Biochemist: The target is ferredoxin, with this sequence: MLKIIHYRNKCIGCGVCIEHTPDCWFIDLDGKARLKGSMKKKDFYVRDVTQVEVAENEQAAKDCPVKIIKVLK

The starting antibody Fv, numbered sequentially along each chain, is: VH: EVQLVESGGGLVQPKGSLKLSCAASGFTFSNHIFNWVRQAPGKGLEWVARIYESEEVIVTYYADSVKDRFTISRDDSQSMLYLQMNNLKTEDTAMYYCVRSFARYWGQGTSVTVSS VL: DIQMTQSPASLSASVGETVTITCRASGNIGNAVAWFQQKQGKSPQLLVYNANNLEDGVPSRFSGSGSGTQYSLKINSLQPEDFGSYYCQHRYGLLWTFGGGTKLEIK

Structural biologist: Every structure and every verdict on binding here is computed, not measured.

Biochemist: What does heavy Tyr52Asp + Tyr105Leu do?

Structural biologist: The predicted effect is strongly negative. In CDR-H2, Tyr52 rests against target Ile27 and hydrogen-bonds to the Asp28 backbone, while Tyr105 in CDR-H3 only grazes target Glu19. The variant has no reliable pose. Replacing a ring with a carboxylate near an acidic residue could be costly, but the edits aren't separated.

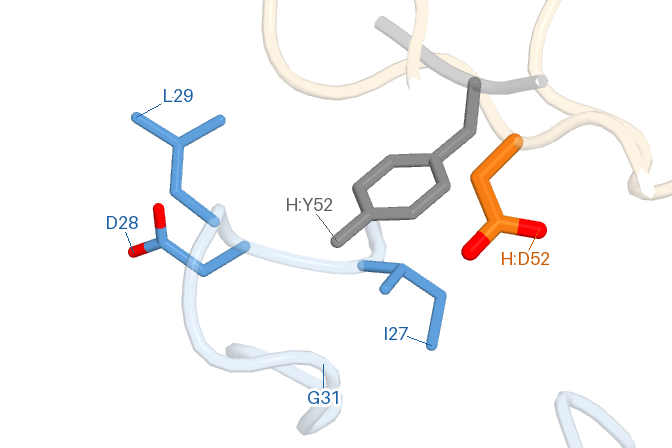
Heavy Tyr52Asp near target Ile27, Asp28 and Leu29, with the old side chain gray, the new one orange and target residues blue. Dashes in these pictures mark polar contacts in a single prediction; some don't hold up in repeat predictions, and the text doesn't count them.

Biochemist: And heavy Phe102Asp + light Arg91Ser?

Structural biologist: Again the predicted effect is large and negative, with no trustworthy placement. Heavy Phe102, in CDR-H3, covers target Val16 and Glu19; light Arg91, in CDR-L3, skims target Ile12 and Cys14. Aspartate probably suits neither greasy valine nor acidic glutamate, though losing the arginine may contribute.

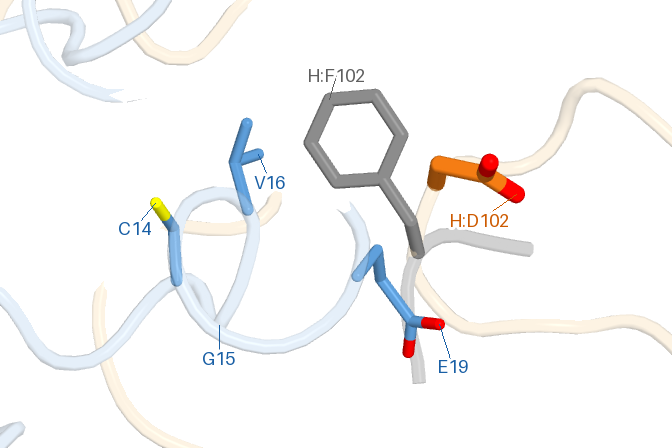
Heavy Phe102Asp beside target Cys14, Gly15, Val16 and Glu19.

Biochemist: What about heavy Arg104Pro?

Structural biologist: Its predicted effect is negative. This CDR-H3 arginine forms a salt bridge with target Glu19, whereas proline makes no lasting contact. The lost charge pairing is a likely cause, and proline may also strain the loop.

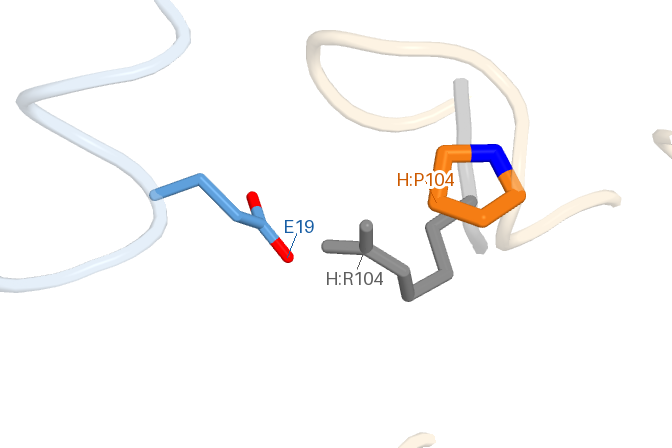
Heavy Arg104Pro with target Glu19.

Biochemist: How does light Leu94Thr fare?

Structural biologist: It is predicted to be neutral. Leucine in CDR-L3 lies against target Gly31, which the smaller threonine hardly reaches, so that contact seems to matter little.

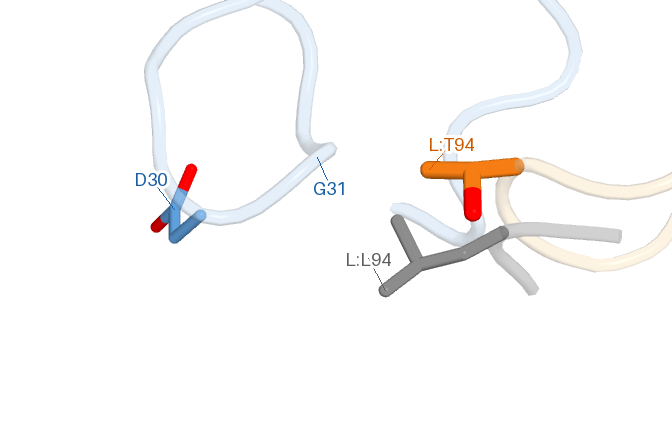
Light Leu94Thr near target Asp30 and Gly31.

Biochemist: Does heavy Glu55Lys change anything?

Structural biologist: The prediction is essentially unchanged. Both side chains lean on target Phe26 from CDR-H2. Lysine adds a salt bridge to target Asp28 but approaches target Arg34, so attraction and repulsion may cancel.

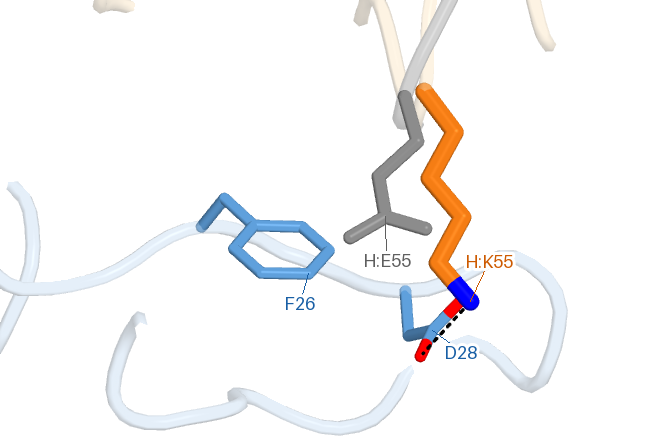
Heavy Glu55Lys beside target Phe26 and Asp28.

Biochemist: And heavy Asn31Ala + Tyr105Met?

Structural biologist: The predicted effect is neutral. In CDR-H1, alanine keeps the contact with target Pro22 but loses asparagine's hydrogen bond to target Asp23. Methionine gives up tyrosine's faint touch on target Glu19. Both lost interactions look dispensable.

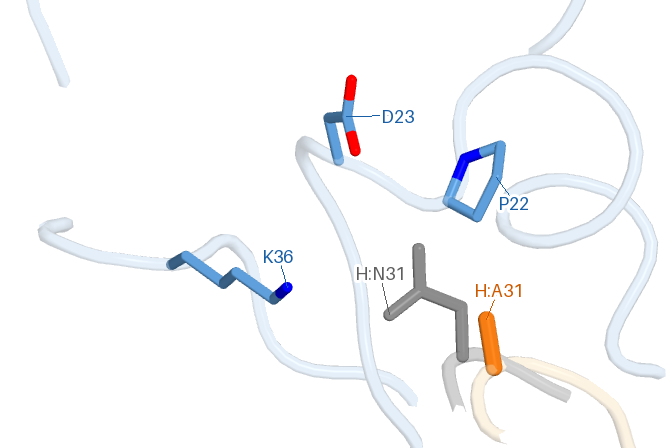
Heavy Asn31Ala near target Pro22, Asp23 and Lys36.

Biochemist: What happens with light Gly93Ser?

Structural biologist: This is neutral too in the prediction. The CDR-L3 glycine makes a backbone-to-backbone hydrogen bond with target Ile12, which serine merely brushes, apparently at little cost. The starting design remains the parent.

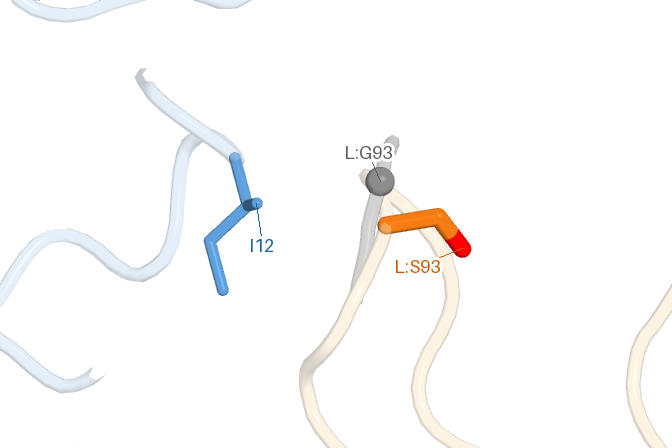
Light Gly93Ser with target Ile12.

Biochemist: How about heavy Arg104Asn + light Tyr49Asn?

Structural biologist: The predicted effect is negative, and the pose is uncertain. In the parent, heavy Arg104 pairs with target Glu19, and light Tyr49, a framework residue, presses against and hydrogen-bonds to target Asp63. Short, uncharged asparagines probably replace neither interaction well.

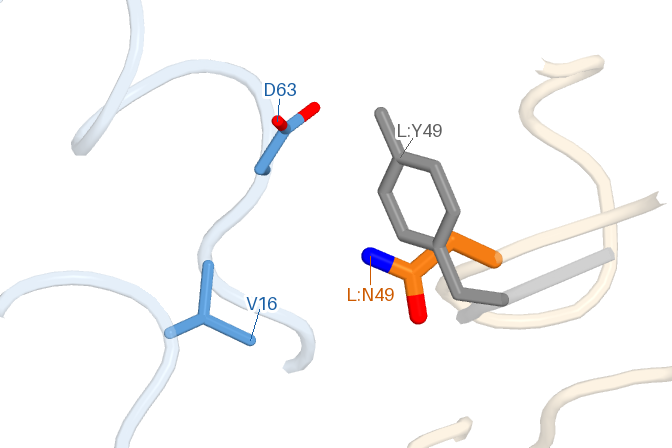
Light Tyr49Asn near target Val16 and Asp63.

Biochemist: What comes of heavy His32Arg + Ser101Gly?

Structural biologist: The predicted effect is positive, and this becomes the parent. His32 in CDR-H1 contacts only target Pro22. Arginine retains that and reaches target Glu19, forming a salt bridge and a hydrogen bond to its backbone. At CDR-H3 position 101, serine grazes target Cys14 and Glu19, and glycine only Glu19.

Elsewhere, heavy Arg100 settles against Glu19, while heavy Tyr52 and Ser54 lose hydrogen bonds to target Asp28, and heavy Glu55 nears that like charge. Stronger engagement of Glu19 plausibly outweighs these costs, though neither edit is tested alone.

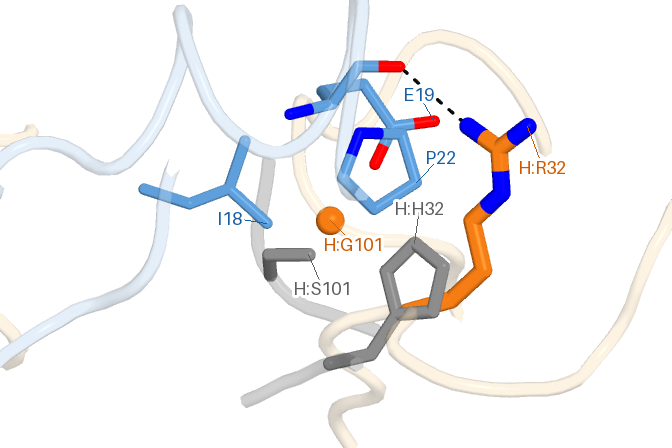
Heavy His32Arg + Ser101Gly near target Ile18, Glu19 and Pro22.

Biochemist: And heavy Phe102Leu + light Gly30Leu?

Structural biologist: Together they have a positive predicted effect, and both carry forward. Heavy Leu102 nestles against target Cys14 and Val16, where phenylalanine met Val16 and Glu19. In CDR-L1, Gly30 scarcely reaches target Pro65 and Val66, while leucine sits against Val66. Heavy Arg100 loses its close packing with Glu19. Either leucine could help by matching nonpolar surfaces.

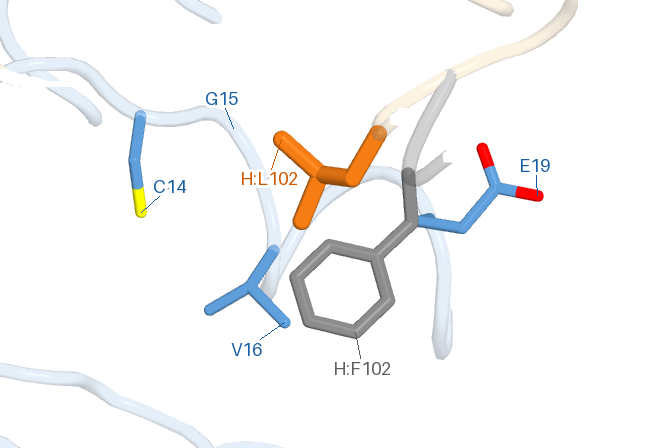
Heavy Phe102Leu beside target Cys14, Gly15, Val16 and Glu19.

Biochemist: What does light Tyr49Leu do?

Structural biologist: It gives a negative predicted effect. Leucine has no hydroxyl to offer target Asp63 and only just reaches it, so both the hydrogen bond and the snug contact go. A new contact between light Leu94 and target Ile27 apparently cannot compensate.

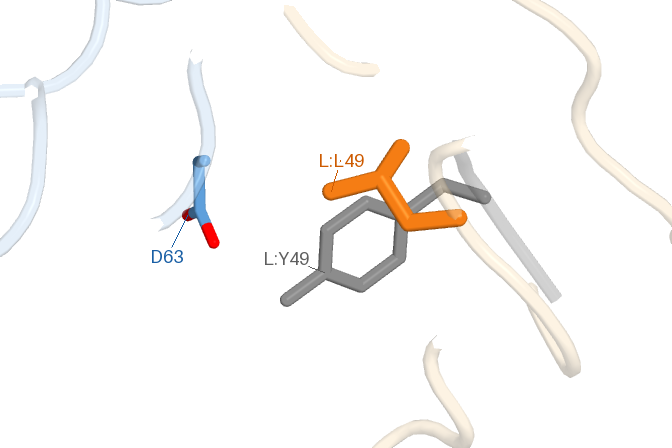
Light Tyr49Leu with target Asp63.

Biochemist: What about light Trp96Phe?

Structural biologist: The predicted effect is positive, making this the parent. Neither ring at this CDR-L3 position has a stable contact with the target, so the contacts don't explain the gain. The smaller ring might let neighbouring loops settle differently, but that is conjecture.

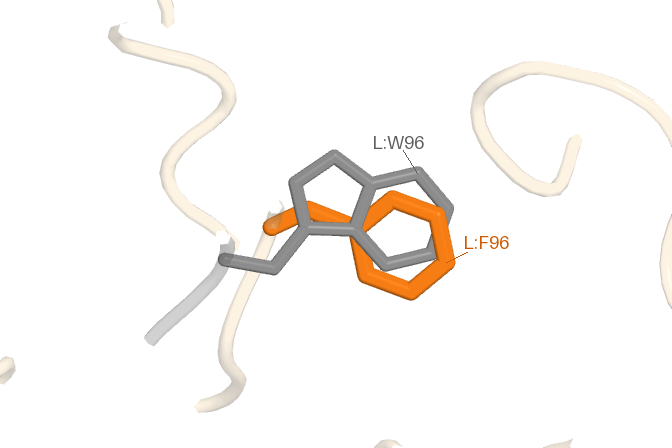
Light Trp96Phe, with no target residue close enough to draw.

Biochemist: How does heavy Val57Ala + Leu102Phe fare?

Structural biologist: The predicted effect is sharply negative. In this parent, CDR-H2 Val57 has no persistent target contact, and neither does alanine. Restoring phenylalanine shifts position 102 from target Cys14 and Val16 to Cys14 and Gly15. The ring may fit less well, though an indirect effect of alanine remains possible.

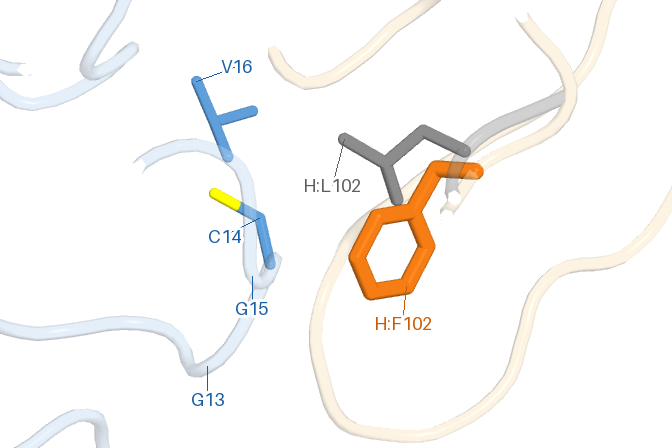
Heavy Leu102Phe near target Gly13, Cys14, Gly15 and Val16.

Biochemist: And light Tyr49Leu + Arg91Tyr?

Structural biologist: The pair's predicted effect is negative. Leu49 again loses the hydrogen bond and most contact with target Asp63. Tyr91 lies against target Pro65, whereas arginine skimmed Ile12 and Cys14, and heavy Arg104 gains a salt bridge to Asp63. These additions seem insufficient to replace Tyr49.

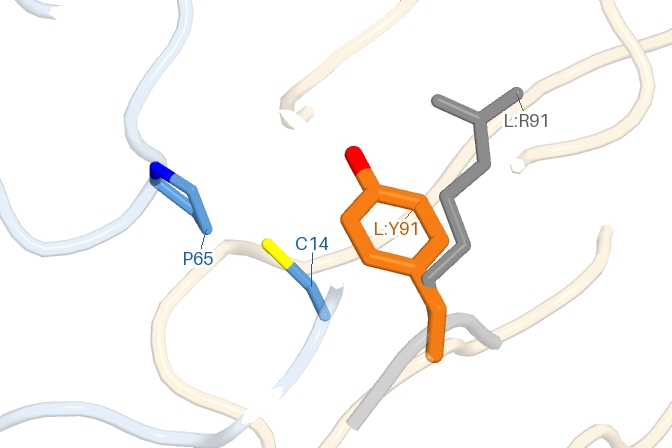
Light Arg91Tyr beside target Cys14 and Pro65.

Biochemist: What about heavy Leu102Phe + light Tyr49Leu?

Structural biologist: A large negative effect is predicted. Heavy Phe102 contacts target Val16 and Glu19, giving up Cys14, and heavy Ile33 loses target Ile18. Light Leu49 sits against target Asp63 without hydrogen-bonding. Tyr49Leu alone costs less, albeit in an earlier parent, which suggests that phenylalanine adds its own penalty.

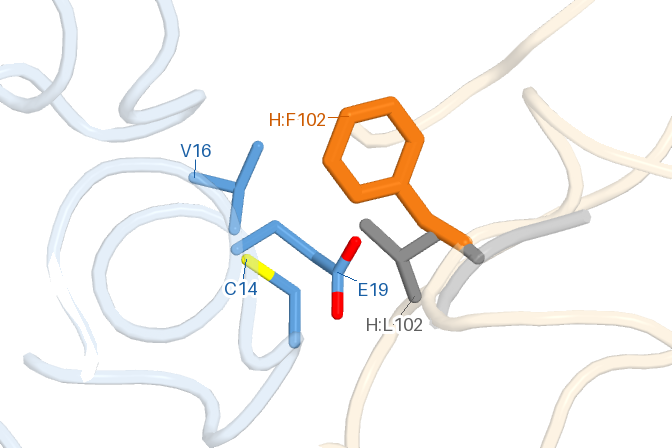
Heavy Leu102Phe near target Cys14, Val16 and Glu19.

Biochemist: Which design is best overall?

Structural biologist: The one carrying heavy His32Arg + Ser101Gly + Phe102Leu and light Gly30Leu + Trp96Phe. Its modelled interface is confident, and the predicted effect relative to the start is strongly positive. Its sequence is: VH: EVQLVESGGGLVQPKGSLKLSCAASGFTFSNRIFNWVRQAPGKGLEWVARIYESEEVIVTYYADSVKDRFTISRDDSQSMLYLQMNNLKTEDTAMYYCVRGLARYWGQGTSVTVSS VL: DIQMTQSPASLSASVGETVTITCRASGNILNAVAWFQQKQGKSPQLLVYNANNLEDGVPSRFSGSGSGTQYSLKINSLQPEDFGSYYCQHRYGLLFTFGGGTKLEIK

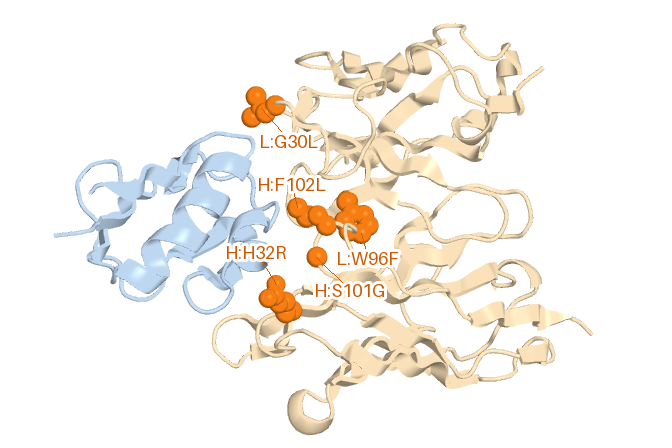
The whole final complex, with the target pale blue, the binder pale orange and side chains that differ from the start as orange spheres.

Biochemist: So what does this target want from a binder?

Structural biologist: The predictions favor positive charge around target Glu19, supplied by heavy Arg32 and Arg100, and a hydrogen-bonding aromatic, light Tyr49, at target Asp63. They favor nonpolar side chains on the hydrophobic patches: heavy Leu102 at target Cys14 and Val16, light Leu30 at Val66, and heavy Tyr52 at Ile27, although the evidence for these comes from paired edits. Phenylalanine is preferred to tryptophan at light 96, for reasons the contacts leave open. Heavy 31, 55 and 105 and light 93 and 94 tolerate some change in the starting design.

The predictions discourage replacing light Tyr49 with leucine or asparagine, or heavy Arg104 with proline or asparagine, though that arginine's original salt bridge is absent from the final model. They also argue, from combined edits, against restoring phenylalanine at heavy 102 and against placing aspartate at heavy 52 or 102, where hydrophobic target surface lies beside acidic residues.